The target is the hydrogenase maturation factor HypA from Nitrospirota: MHEVSIALSLLDIAKRYCEEKGYKGVESIGVKIGKASGVMSEALLFAFDAVKIGTIAEKAHLIIDEILVSGFCNTCNNNFTVEEIYALCCPKCGGISFRLETGRELDLFEMEVF

The starting design is a 78-residue minibinder: SEKKRIALAILAAKLIKKGKLKVNYRRMLKVIELVLESGDEELYKEYEKSLKSMVENPDVTPEDVEKVFDDFEKKAKQ

The site is largely helical and combines two stretches of HypA: M1, E3, V4 and L8 at the N-terminus, and a segment from M40 to I53. The binder meets it with helices 1 and 2. Its A12, A13, I16, Y25, M28, L29 and I32 surround the target's F46, while K17 forms a salt bridge with target E3 and Y25 a hydrogen bond with target D49. All structures here, and all verdicts on whether a mutation strengthens, weakens or preserves binding, come from computation rather than measurement.

The first candidate combines R5F and A9I in helix 1. Binder R5 lies against the target's A50 and I53, and A9 grazes V4, F46 and A50. The pair scores below the starting design, which remains the current lead. The model cannot place this binder reliably. Crowding at position 9 or the loss of arginine could be responsible, but the two are not separated.

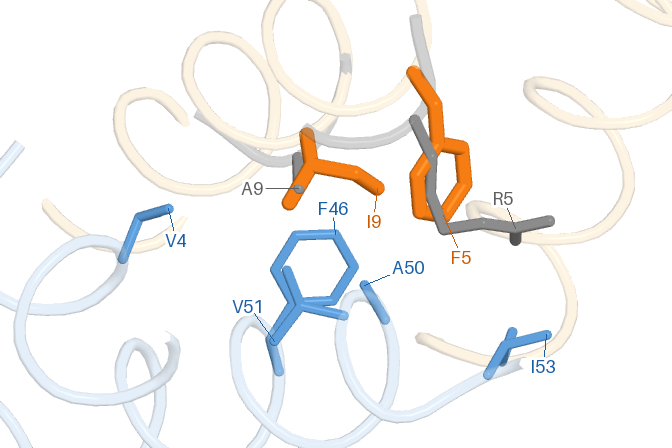
R5F and A9I beside target V4, F46, A50, V51 and I53, with old side chains gray, new ones orange and target residues blue. The close-ups each come from a single predicted structure, whose polar contacts are dashed; some don't hold up in repeat predictions, and the text doesn't count them.

R5W alone replaces the arginine next to target A50 and I53. The mutation is predicted to be harmful. No dependable binding geometry emerges, which suggests that a rigid ring cannot stand in for a flexible, charged chain, even beside nonpolar neighbors.

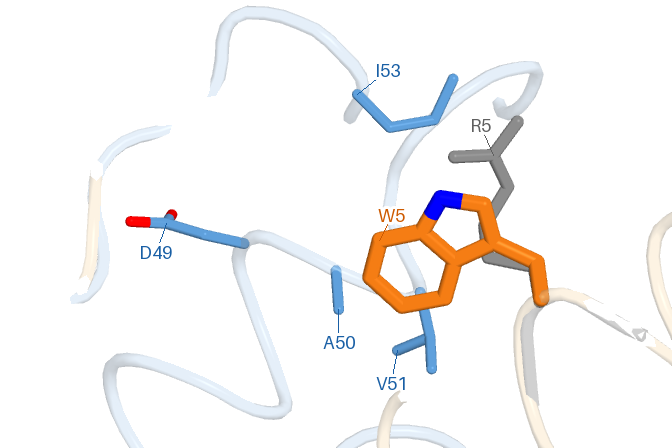
R5W, laid onto the earlier design's pose, with target D49, A50, V51 and I53.

In helix 2, L29Y changes a leucine that rests on the target's F46, D49 and A50. This candidate ranks lower than the current lead. Its position on HypA is uncertain; tyrosine may be too large and flat for the space that leucine fills.

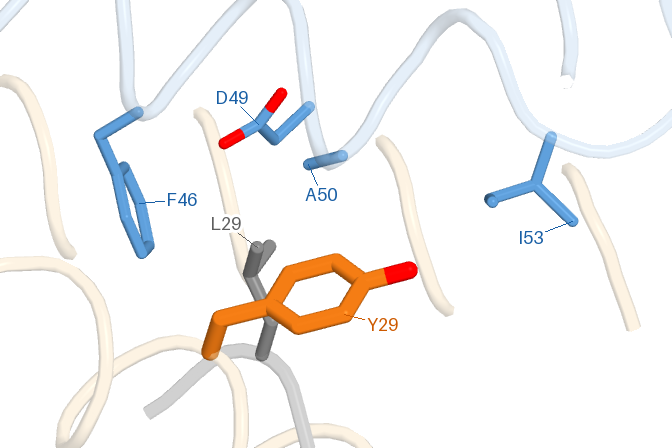
L29Y with target F46, D49, A50 and I53.

L29M gives the same leucine, with its contacts to target F46, D49 and A50, a replacement of similar size. The modelled interface deteriorates, again without a trustworthy placement. Since methionine is also nonpolar, the two results point to a preference for leucine's compact, branched shape.

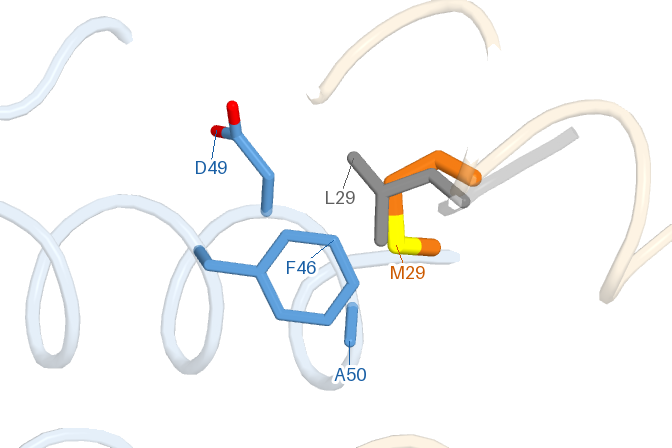
L29M with target F46, D49 and A50.

E2M alters a glutamate near the start of helix 1 that has no lasting contact with HypA. The candidate scores far above the current lead and takes its place. Binder M2 brushes the target's V51, I53 and T55; elsewhere, Y25 gains contact with target L45 and I16 loses E42. Exchanging a charge for a nonpolar chain may suit this mostly hydrophobic edge, although such light contacts hardly explain so large a gain.

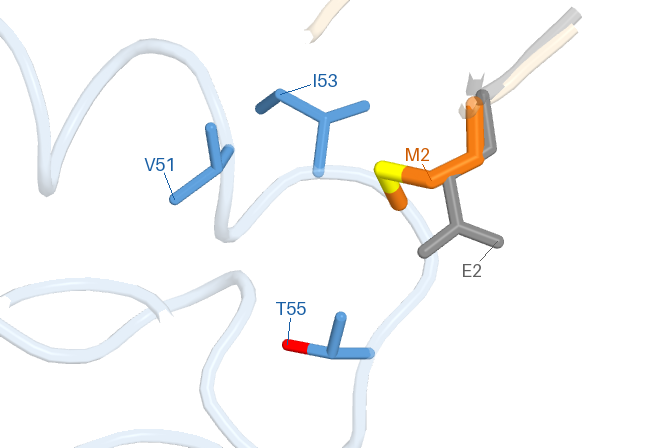
E2M with target V51, I53 and T55.

The next candidate pairs I10T with E41D. Binder I10, in helix 1, lies against target M1 and V4, whereas E41, in helix 3, has no steady partner on HypA. The modelled interface improves, and both mutations enter the current lead. T10 only skims target H2 and V4, and D41 stays out of contact. Binder R5 gains a hydrogen bond to the backbone of target A50, I16 recovers E42, and K14 loses M1. A smaller, more polar residue may let helix 1 settle better against the target's N-terminus, but neither mutation can be credited alone.

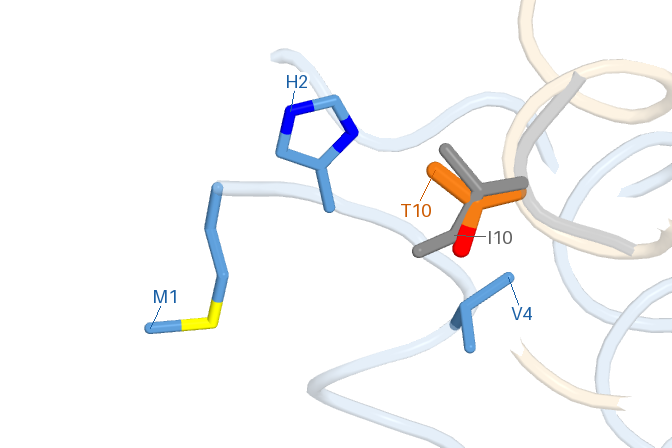
I10T with target M1, H2 and V4.

Y44F removes the hydroxyl from a helix 3 tyrosine that makes no regular contact with the target. It is predicted to be harmless but no better, so the current lead stands. F44 also stays clear of HypA, and the loss of binder Y25's contact with target L45 carries no evident cost.

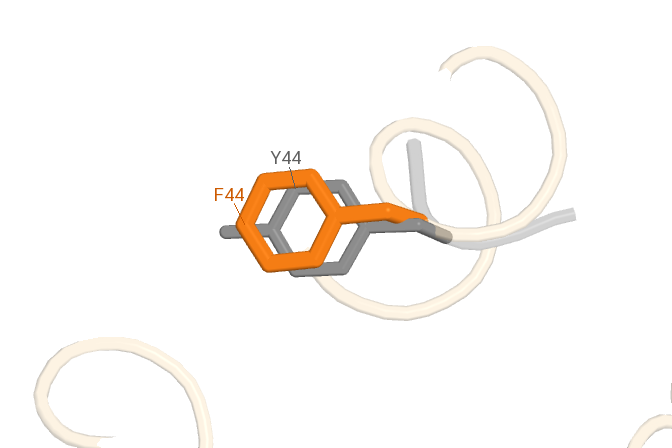
Y44F, with no target residue near enough to be drawn.

R5K and A13Q arrive together in helix 1. The arginine lies along target A50 and I53 and donates its hydrogen bond to the A50 backbone, while the alanine sits against F46. By the model, this candidate is far less likely to bind, and it finds no convincing seat. Lysine keeps the charge but lacks arginine's reach and flat hydrogen-bonding group, and glutamine brings polar bulk up to an aromatic ring. Either could account for the drop.

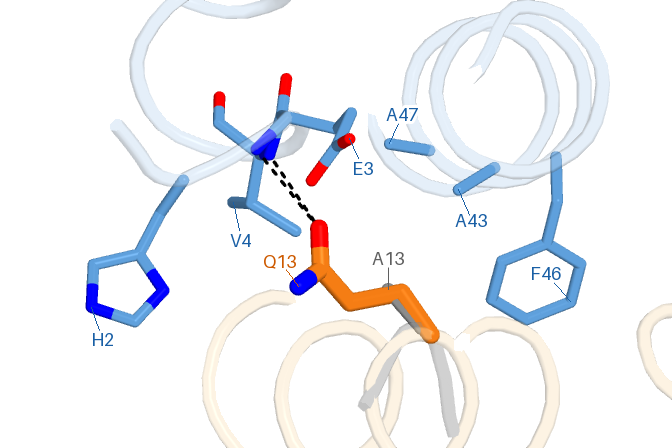
A13Q with target H2, E3, V4, A43, F46 and A47.

A12G removes a helix 1 methyl group that presses on the target's F46. The candidate ranks higher and becomes the current lead. G12 has only slight contact with the ring, and binder Y25 now leans on target E42 in place of D49. Glycine usually costs a helix some stability, so a plausible inference is that extra room around F46 outweighs that cost.

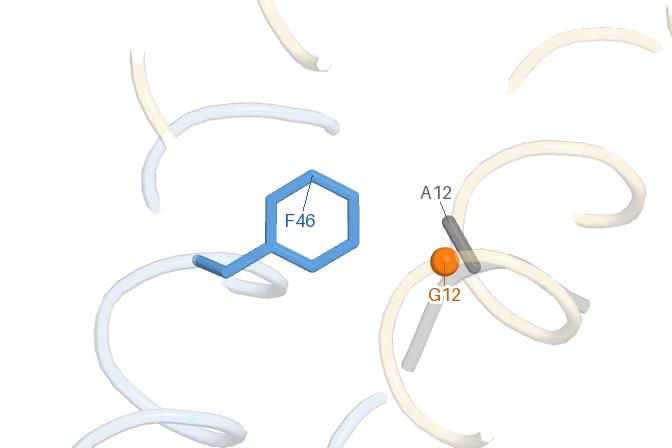
A12G with target F46.

A9E puts an acid in place of the helix 1 alanine that lightly meets target V4, F46, A50 and V51. The candidate scores far below the current lead. The model offers no reliable complex, probably because the longer side chain does not fit and its charge would lose water in a nonpolar enclosure.

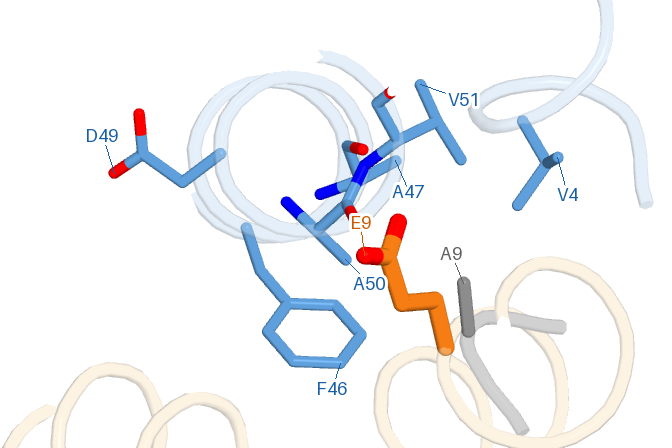
A9E, laid onto the earlier design's pose, with target V4, F46, A47, D49, A50 and V51.

K49S shortens a helix 3 lysine with no persistent target contact. The ranking is essentially unchanged, and the mutation is not kept. Binder S49 does not engage HypA either, so neither charge nor length seems to matter much here.

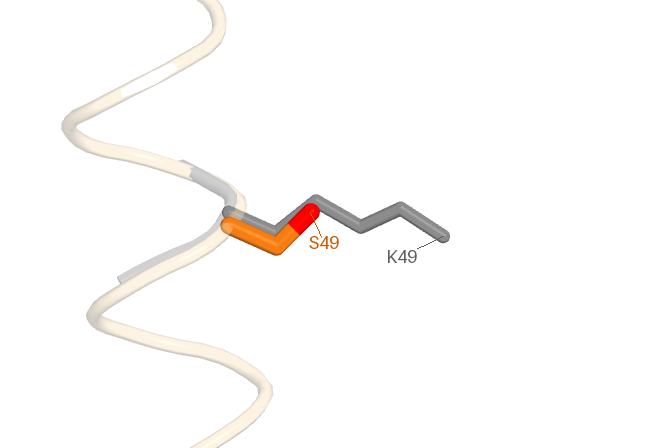
K49S, with no target residue within drawing range.

L29M returns alongside E33R, both in helix 2. Binder L29 lies on target F46, D49 and A50, and E33 just reaches A50 and I53. The modelled interface deteriorates sharply. M29 keeps the leucine's partners and R33 settles against I53, but binder R5 loses its backbone hydrogen bond, A13 loses target F46, and Y25 loses target E42. The damage thus appears to spread beyond the mutated positions. L29M was already unfavorable alone in the starting design, and the share due to E33R is unknown.

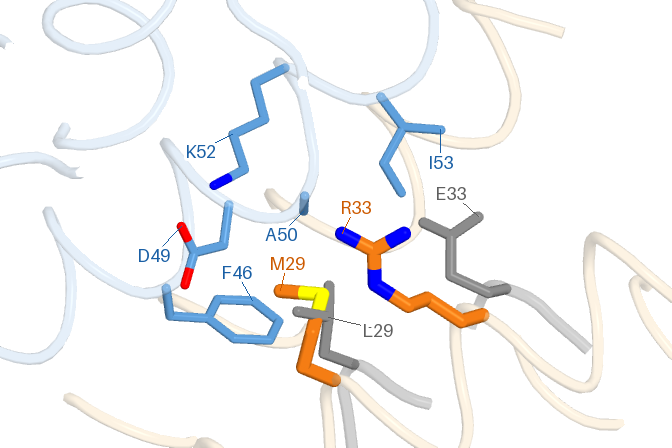
L29M and E33R with target F46, D49, A50, K52 and I53.

A9Y tries an aromatic ring where binder A9 makes its light contacts with target V4, F46, A50 and V51. It is predicted to be very harmful. The binder has no well-defined placement, and because tyrosine is uncharged, size looks sufficient to spoil the fit at this position.

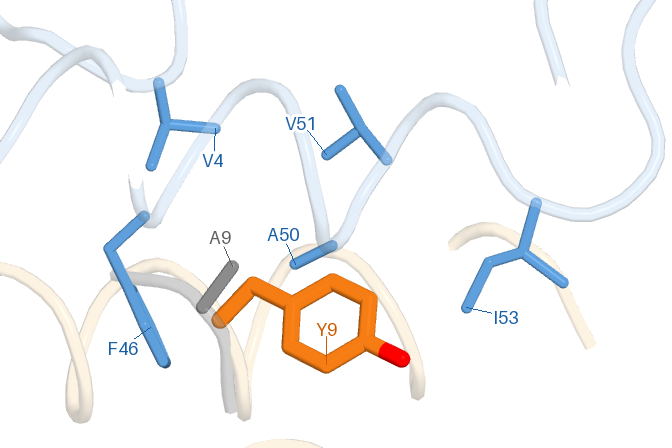
A9Y with target V4, F46, A50, V51 and I53.

I16F changes the helix 1 isoleucine that spans the target's M40, E42, A43 and F46. This candidate ranks below the current lead. F16 retains M40, E42 and A43 but loses F46, and binder Y25 parts from E42. The ring apparently cannot fill the corner beside F46 as the branched chain does, so a larger hydrophobe need not cover more of the target.

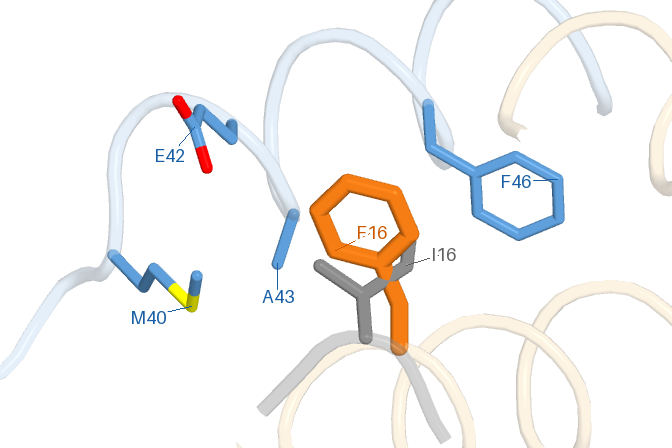
I16F with target M40, E42, A43 and F46.

Y44F in helix 3 is now paired with P62E in helix 4; neither original residue holds a contact with HypA. The candidate scores level with the current lead and is set aside. Both replacements remain off the interface, which probably explains the indifference.

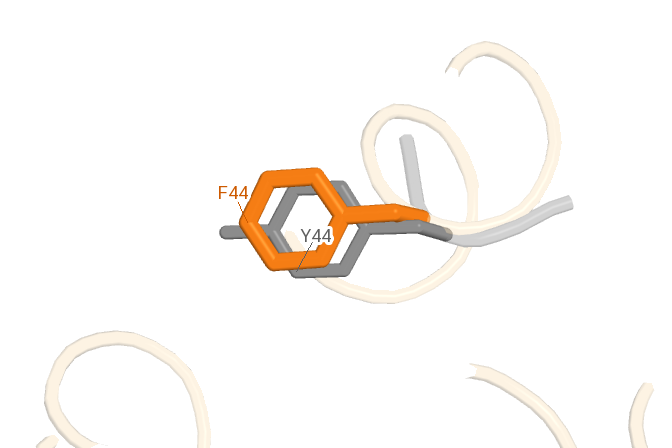
Y44F, with no target residue close enough to appear.

A9K brings a positive charge to the alanine position bordered by target V4, F46, A50 and V51. Binding is far less likely, by the model, and no credible arrangement is found. Acidic, aromatic and basic replacements have now fared alike, so lack of room is the simplest common explanation. It would also fit the earlier result with A9I.

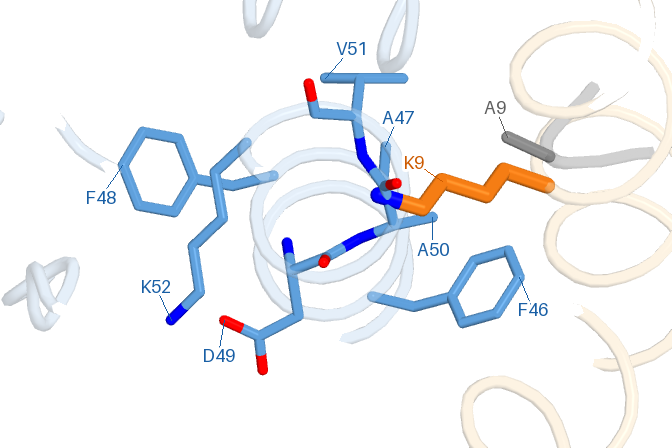
A9K, laid onto the earlier design's pose, with target F46, A47, F48, D49, A50, V51 and K52.

G12M gives a long side chain to the binder glycine that only grazes target F46. The mutation is predicted to be harmful. M12 does lie against the ring, but binder A13 and I32 both lose their contact with it. Methionine seems to keep its neighbors away, in keeping with the earlier advantage of glycine over alanine.

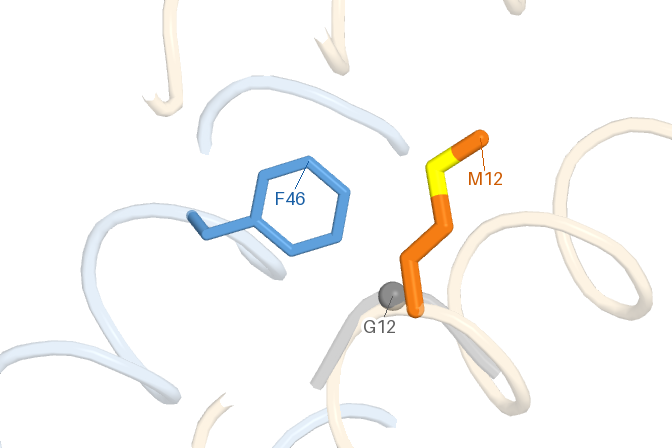
G12M with target F46.

The next candidate carries E33N and P62E. Binder E33 sits at the margin of target A50 and I53, and P62 is outside the interface. Together the mutations are predicted to be neutral, and neither is retained. N33 faintly touches I53, and E62 makes no steady contact. Binder A13 and L29 lose contact with target F46, a change whose lack of cost the contacts do not explain.

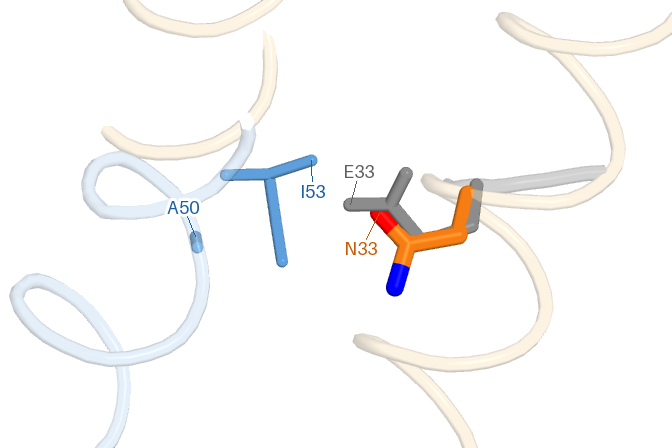
E33N, from the candidate with P62E, beside target A50 and I53.

E33N is also combined with E63D, changing the glutamate at the edge of target A50 and I53 and another in helix 4 that has no stable target contact. The candidate ranks about the same, leaving the current lead in place. N33 again skims I53, D63 stays off the target, and binder L29 loses F46. Position 33 appears not to need its negative charge.

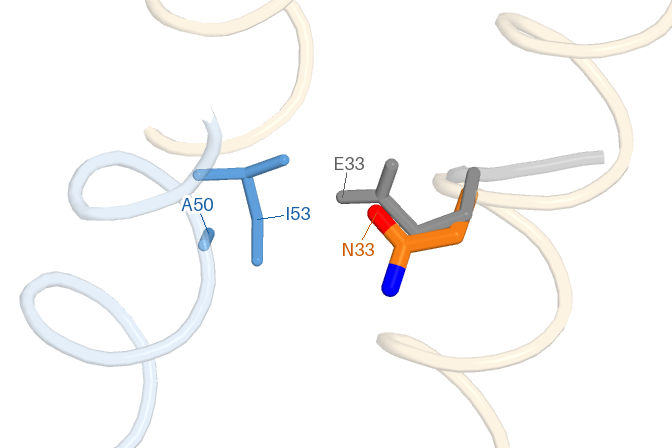
E33N, from the candidate with E63D, beside target A50 and I53.

The best design overall carries E2M, I10T, A12G and E41D. It ranks far above the start, and its interface is predicted with confidence.

Its sequence is: SMKKRIALATLGAKLIKKGKLKVNYRRMLKVIELVLESGDDELYKEYEKSLKSMVENPDVTPEDVEKVFDDFEKKAKQ

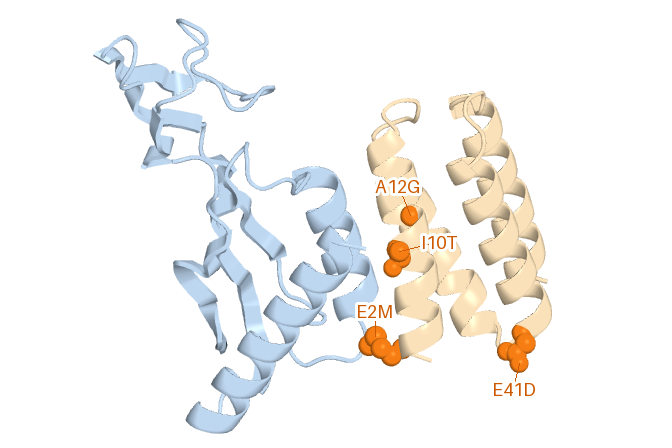
The final complex, with the target pale blue, the binder pale orange and side chains that differ from the start as orange spheres.

The predictions favor a binder that encloses HypA's F46 without crowding it. Binder A13, I16, Y25, M28, L29 and I32 form that largely nonpolar enclosure, and the branched chains at 16 and 29 outperform the replacements tried. Position 9 needs to stay as small as alanine, and position 12 does best as glycine.

Around this center, the modelled interface uses arginine at binder position 5 to lie along target A50, V51 and I53 and hydrogen-bond to the A50 backbone. Binder Y25 hydrogen-bonds to target D49, K17 pairs with E3, and I6 covers L8, though none of these three was varied. Methionine is favored over glutamate at position 2. T10, which rests on target M1 in the final model, is supported only together with E41D.

The changes tried at binder positions 44, 49, 62 and 63 make little predicted difference, and asparagine is tolerated at 33. The predictions argue against bulk or charge at 9, a long chain at 12, aromatic rings at 5, 16 or 29, and methionine at 29.